Client: My target is the putative ribosomal N-acetyltransferase YdaF from Streptomyces. What chemical problem does this site pose?

Consultant: Its strands and loops present greasy side chains among charged and polar ones. A binder has to cover the former without leaving the latter cut off from both water and a bonding partner. All the structures and binding effects I describe are computed, and none is an experimental measurement.

Client: The target sequence is: MTGTFPNISISTERLVLRPFEDSDIEAFAEMMNDEMVTAWTSVPQPYTEADARDWITTRAPAERADGRGIVFAVDEFLTQRLVGTVHLSNTDWRVRSAEIAYVIAPWARGEGYASEAALATAQWLFHDRQFERLELRTAADNTASQQVAQKIGCISEGVLRGAWIARSRTADGTWADVRTDVIVWSLLPEDLAGAGEQLADTGGFTSYSDWN

My starting design, a 65-residue minibinder, is: SFEYMSLEELEELLKYYIKELIELQIIIKENPSAKTIEQYHKLKKEVLEIYFIIRRKKREQKASQ

This is the structural model for those sequences.
Amino acid sequence: MTGTFPNISISTERLVLRPFEDSDIEAFAEMMNDEMVTAWTSVPQPYTEADARDWITTRAPAERADGRGIVFAVDEFLTQRLVGTVHLSNTDWRVRSAEIAYVIAPWARGEGYASEAALATAQWLFHDRQFERLELRTAADNTASQQVAQKIGCISEGVLRGAWIARSRTADGTWADVRTDVIVWSLLPEDLAGAGEQLADTGGFTSYSDWN
Amino acid sequence: SFEYMSLEELEELLKYYIKELIELQIIIKENPSAKTIEQYHKLKKEVLEIYFIIRRKKREQKASQ
Repeated sequence: MTGTFPNISISTERLVLRPFEDSDIEAFAEMMNDEMVTAWTSVPQPYTEADARDWITTRAPAERADGRGIVFAVDEFLTQRLVGTVHLSNTDWRVRSAEIAYVIAPWARGEGYASEAALATAQWLFHDRQFERLELRTAADNTASQQVAQKIGCISEGVLRGAWIARSRTADGTWADVRTDVIVWSLLPEDLAGAGEQLADTGGFTSYSDWN
Repeated sequence: SFEYMSLEELEELLKYYIKELIELQIIIKENPSAKTIEQYHKLKKEVLEIYFIIRRKKREQKASQ
């Protein structure tokens, strides 16, 4: 069973989740070179503008067109600046499940943007795409990411022992691979019924395709 | 409509509407009503429309330089 993702935008009170544009390449590369991104993700280190261009112009659009995932650039309305990204991946159209990952830029952390963006994405995925399960994986030592999972209402399903390679700074300032445990979190449509009811009623998700 | 406004006017309007949107959300969380929720949805659509018009006009301005 296969499906596809539309090329659309989602909004919250403070954020626009939109397709990446070529004008994002420089800022995206800067965002992805951050210490926390290097520590907790598998992105190349250093992350170059060539890496950003390949992702934004080639790999992410192809992934969306094939129905394997969808990526959003996250802007803050008031500043009109790129403040993060949300990525749905590992899509299974038979099960109607996907995995979510997110990065918030270092200049925008501490504002609750990760949970706001992740929640809006989940609501869209369940309501508009009729998905039944969203999965989030967090390194056992990544407390910030675990707090986001808890805040949006995810339920912990267990620990995968030694299932991820994180990175850690060595004494000489370089990065070393470090094997870590992974917590698996899930979110189902019924987990959002009370928490997301007002946002689901905004209904603005489908109207955004007319603007592009 | 918004298409005929200048970038400066649109940016000022966006700031104003976002403040209104935040205030409506607070009202709805404390005392929801069908009228207030409808106002919120309408304003949210307008904010997003303004935002993308601003982005397009900025892209066009940069391309002409």

How does it sit on the target?

Consultant: The binder's second helix lies across the target's Ser11, Val16, Asp75 and Phe77, while its first helix reaches Glu13, Phe77 and Leu78.

Client: Take the mutant with alanine in place of Lys45, a second-helix residue with no steady target contact.

Consultant: Predicted binding is essentially unchanged. Alanine makes no steady contact either, so this side chain probably matters little to the interface, although a few contacts rearrange elsewhere. The starting design stays.

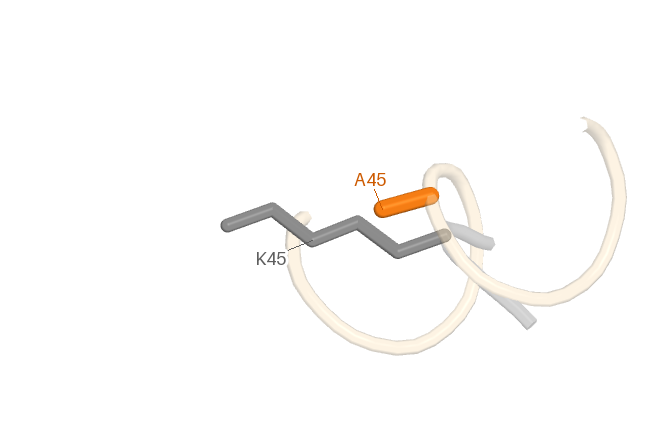
Alanine in place of the binder's Lys45, with no target residue near enough to draw; close-ups show the old side chain in gray, the new in orange and target residues in blue. Dashes in these pictures mark polar contacts in a single prediction; the text counts only contacts that most of the models share.

Client: What about leucine in place of Val47, which rests against the target's Phe77 from the same helix?

Consultant: Computed binding goes up by a large margin. Leucine touches the same ring, but its extra carbon may let it fit more snugly, and it generally suits a helix better than valine. This is now the best design so far, and the change is carried forward.

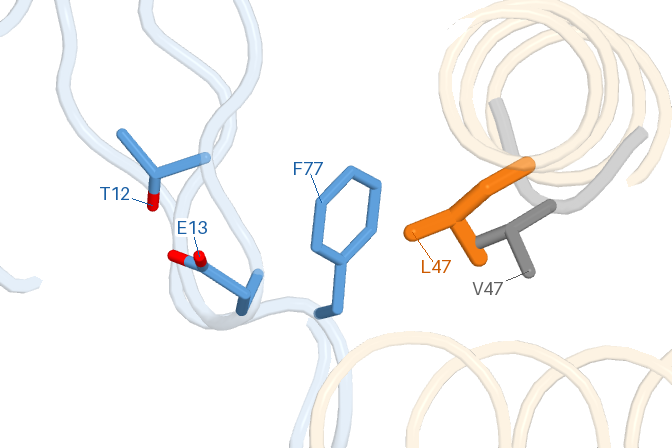
Leucine in place of the binder's Val47, with the target's Thr12, Glu13 and Phe77.

Client: And histidine in place of Lys44? The binder's lysine hydrogen-bonds to the backbone of the target's Ser11 and lies against Ser11 and Thr12.

Consultant: Predicted binding is reduced, so lysine stays. Histidine still touches both residues, with hydrogen bonds to Ser11 and the Thr12 backbone, so the contacts don't explain the loss. A flexible, positively charged side chain may simply suit this loop better.

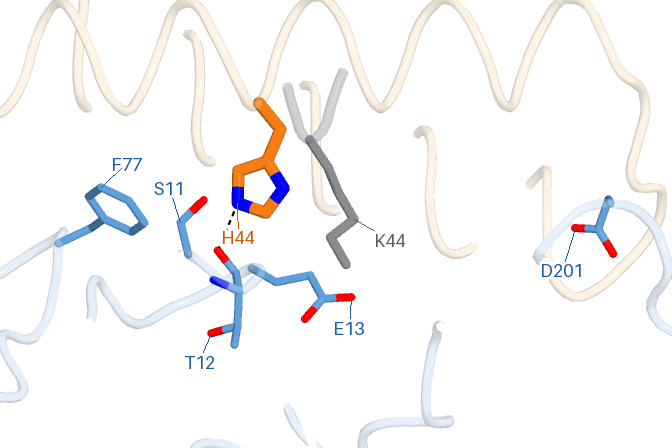
Histidine in place of the binder's Lys44, with the target's Ser11, Thr12, Glu13, Phe77 and Asp201.

Client: Suppose the binder has tryptophan in place of Leu47, the residue against the target's Phe77.

Consultant: Computed binding goes down sharply, and the binder has no reliable placement on the target. I infer that the space beside Phe77 accommodates leucine but not a bulky double ring. Leucine is kept.

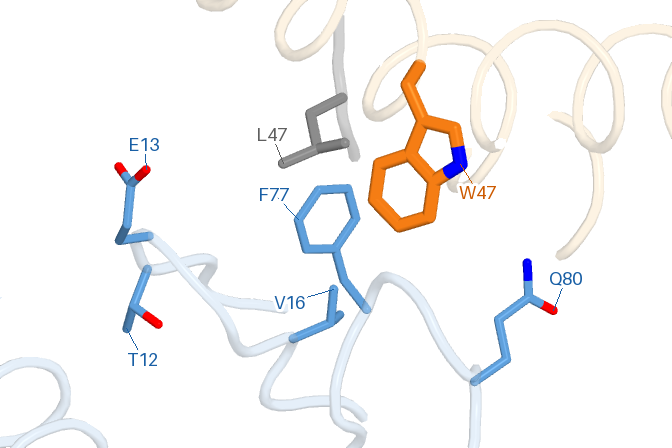
Tryptophan in place of the binder's Leu47, with the target's Thr12, Glu13, Val16, Phe77 and Gln80.

Client: How does lysine in place of Tyr51 fare? This second-helix tyrosine touches the target's Val16, Asp75, Phe77 and Gln80, and hydrogen-bonds to Asp75.

Consultant: Predicted binding is greatly reduced, and the change is dropped. No trustworthy pose emerges. Lysine could in principle pair with Asp75, but it probably cannot replace a broad ring covering Val16 and Phe77.

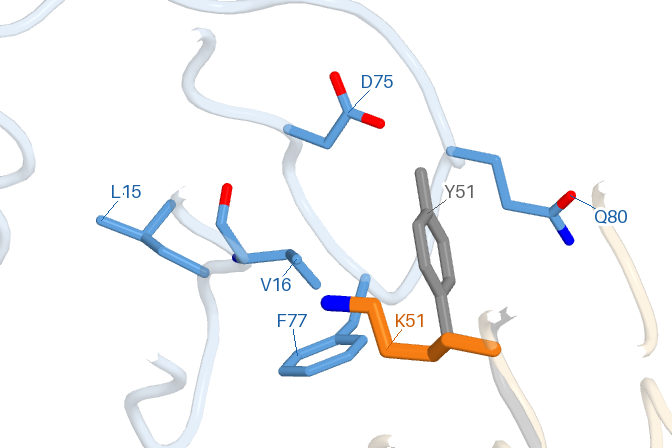
Lysine in place of the binder's Tyr51, overlaid on the earlier pose, with the target's Leu15, Val16, Asp75, Phe77 and Gln80.

Client: Consider valine in place of Glu49, which in the best design so far leans on the target's Trp211.

Consultant: Predicted binding stays about the same. Valine has no steady target contact, which suggests that the touch on Trp211 contributes little. The design keeps glutamate.

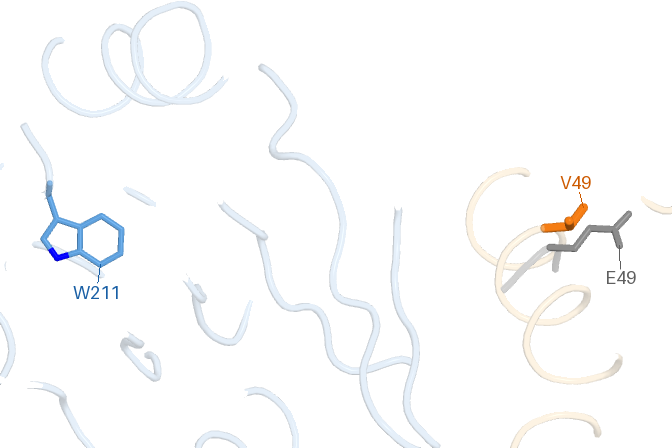
Valine in place of the binder's Glu49, with the target's Trp211.

Client: Next door is methionine in place of Leu48. That leucine contacts the target's Ser9, Val16 and Trp211.

Consultant: Computed binding barely moves, and the change is not adopted. Methionine retains Ser9 and Val16, loses Trp211 and reaches Ser11 and Phe77. A flexible nonpolar chain of similar size seems to serve about equally well.

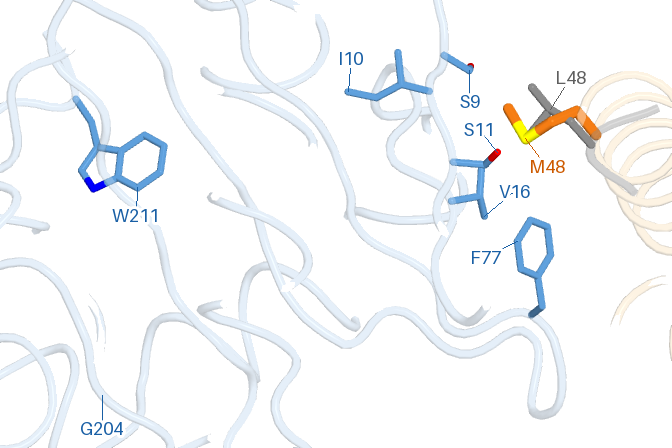
Methionine in place of the binder's Leu48, with the target's Ser9, Ser11, Val16, Phe77 and Trp211 among the residues shown.

Client: What happens with glutamate in place of His41, a second-helix residue that touches the target's Asp201?

Consultant: Predicted binding is about level, so histidine remains. Glutamate makes no steady contact. It may turn toward water and away from the like charge of Asp201, and the lost contact appears dispensable.

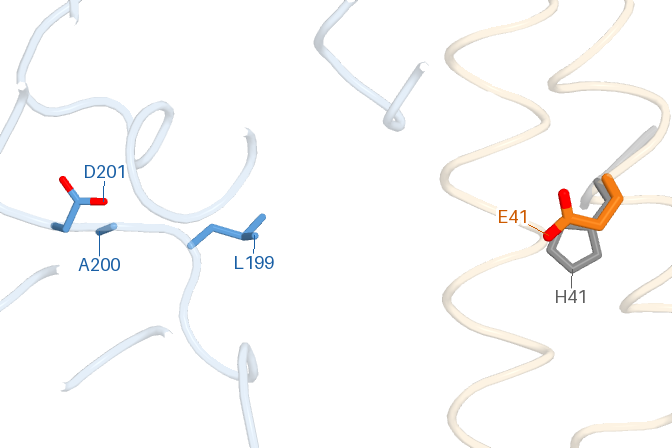
Glutamate in place of the binder's His41, with the target's Leu199, Ala200 and Asp201.

Client: And phenylalanine in place of Leu48, again the residue on the target's Ser9, Val16 and Trp211?

Consultant: Here computed binding goes down steeply, and leucine stays. The ring keeps those neighbors and adds the target's Ile10, Ser11 and Phe77, but the binder's Gln25 and Tyr40 lose their hydrogen bonds to the target's Glu13. Unlike methionine, a rigid ring may wedge the helices out of position, so touching more residues need not mean a better fit.

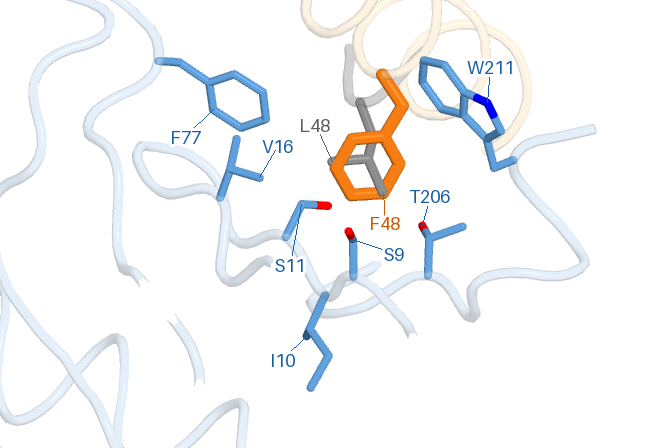
Phenylalanine in place of the binder's Leu48, with target residues including Ser9, Ile10, Ser11, Val16, Phe77 and Trp211.

Client: What of serine in place of Ile54, which only grazes the target's Gln80 from the second helix?

Consultant: Predicted binding is reduced, and isoleucine is retained. Serine forms a hydrogen bond to Gln80, but the binder's Glu11 and Lys58 lose theirs to that same residue. The new bond probably fails to repay the ones that disappear.

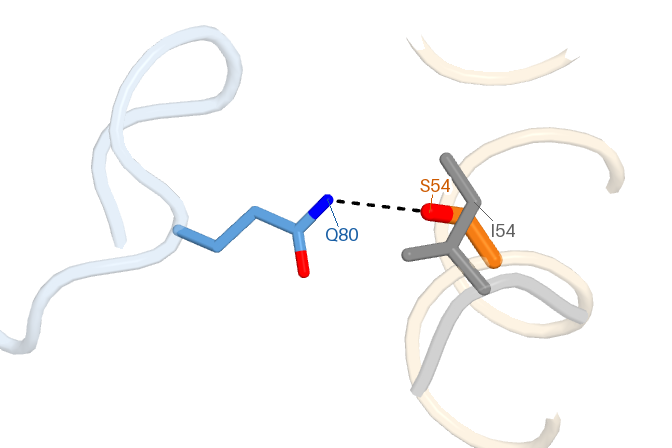
Serine in place of the binder's Ile54, with the target's Gln80.

Client: Take valine in place of Tyr51, the ring that spans the target's Val16, Asp75, Phe77 and Gln80.

Consultant: There is a large reduction in predicted binding, so tyrosine stays. Valine reaches only Gln80, and the binder shifts. Its Lys44 finds new backbone partners in the target's Thr12 and Glu13, but its Ile18 leaves Phe77 and its Gln25 loses the hydrogen bond to Glu13. Being nonpolar is apparently insufficient without tyrosine's reach and its bond to Asp75.

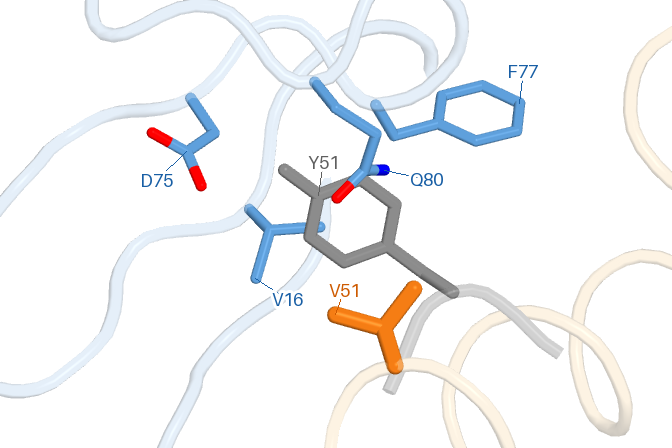
Valine in place of the binder's Tyr51, with the target's Val16, Asp75, Phe77 and Gln80.

Client: On the first helix, how about valine in place of Ile18, which lies against the target's Phe77 and Leu78?

Consultant: Predicted binding is improved. Valine keeps both contacts, and the binder's Leu21 now meets the target's Glu13. Perhaps the smaller side chain lets this helix settle closer. The mutant, which also carries Leu47, becomes the best design so far.

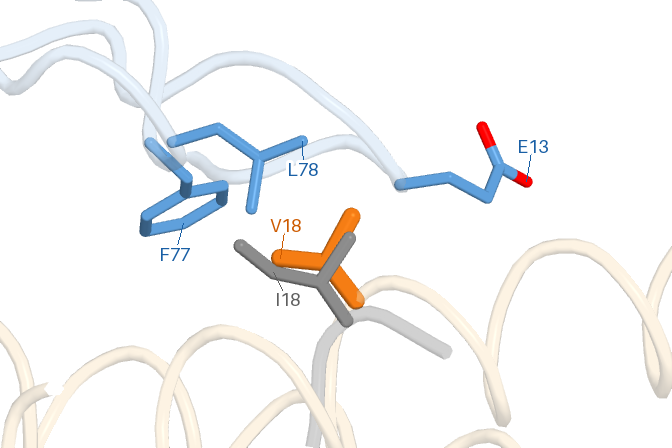
Valine in place of the binder's Ile18, with the target's Glu13, Phe77 and Leu78.

Client: What does proline in place of Tyr51 do? The tyrosine still bonds to the target's Asp75 and covers Val16, Phe77 and Gln80.

Consultant: Computed binding goes down heavily, with no dependable pose, and the change is discarded. Like lysine and valine, proline lacks the aromatic ring and hydroxyl. It also cannot donate a backbone hydrogen bond, so it may distort the helix too.

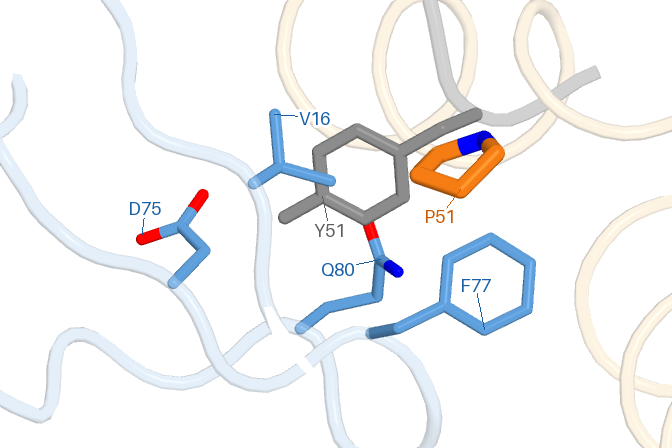
Proline in place of the binder's Tyr51, with the target's Val16, Asp75, Phe77 and Gln80.

Client: With Val18 present, what about histidine in place of Lys44? The lysine still bonds to the backbone of the target's Ser11.

Consultant: Predicted binding is reduced in this setting too. Histidine again bonds to Ser11 and the Thr12 backbone, but the pose moves. The binder's Tyr51 gains a hydrogen bond to the target's Arg18, while its Glu11 loses the one to Gln80. The shorter ring may satisfy the loop only by displacing the binder, so lysine is kept.

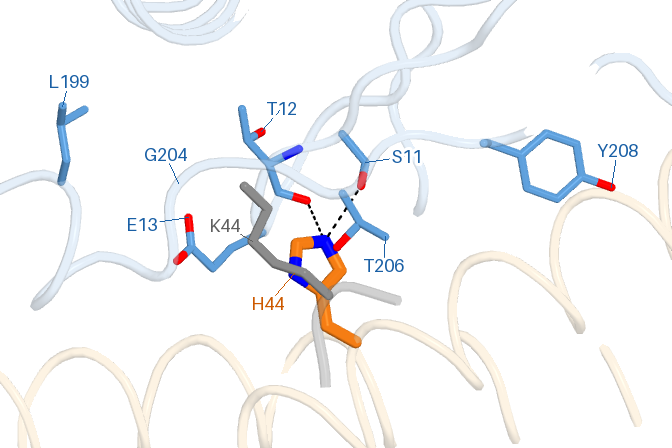
Histidine in place of the binder's Lys44, with target residues including Ser11, Thr12, Glu13 and Leu199.

Client: And arginine in place of Lys58, which hydrogen-bonds to the target's Gln80 from late in the second helix?

Consultant: Predicted binding is effectively unchanged, and lysine remains. Arginine also bonds to Gln80, so either long, positive donor seems adequate.

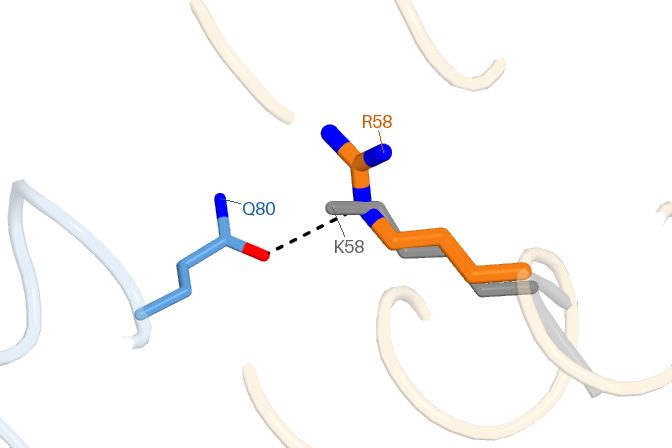
Arginine in place of the binder's Lys58, with the target's Gln80.

Client: Which design comes out best overall?

Consultant: The one with leucine in place of Val47 and valine in place of Ile18. Its predicted binding is greatly improved over the start, and its interface is modelled with confidence.

Its sequence is: SFEYMSLEELEELLKYYVKELIELQIIIKENPSAKTIEQYHKLKKELLEIYFIIRRKKREQKASQ

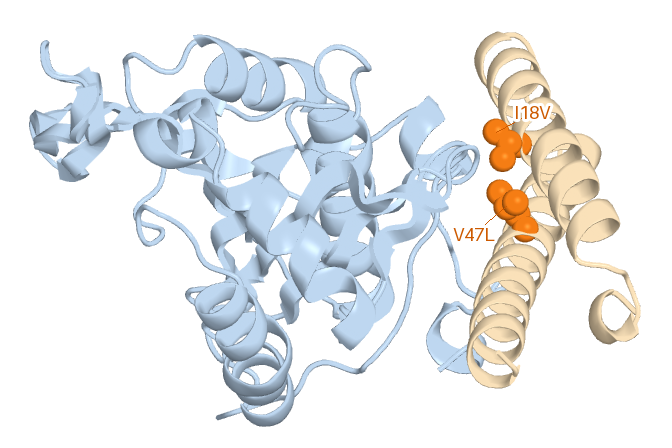
The whole final complex, with the target in pale blue, the binder in pale orange and the changed side chains, Val18 and Leu47, as orange spheres.

Client: So what does this target want from a binder?

Consultant: The predictions favor carefully sized nonpolar side chains around the target's Val16, Phe77 and Leu78. On the binder, that means leucine at 47, valine at 18, and leucine or methionine at 48. They strongly favor tyrosine at 51, which covers this patch and bonds to the target's Asp75.

Around that center, they favor the binder's Lys44 against the target's Ser11 backbone, isoleucine over serine at 54, and lysine or arginine at 58 for the target's Gln80. The binder's Tyr40 also bonds to the target's Glu13, and its Arg55 forms salt bridges with Glu21 and Asp75, though neither position is tested by a change. Binder positions 41, 45 and 49 tolerate the substitutions tried.

The predictions argue against bulky rings at 47 or 48, histidine at 44, giving up the tyrosine at 51, and adding a contact at the expense of existing hydrogen bonds.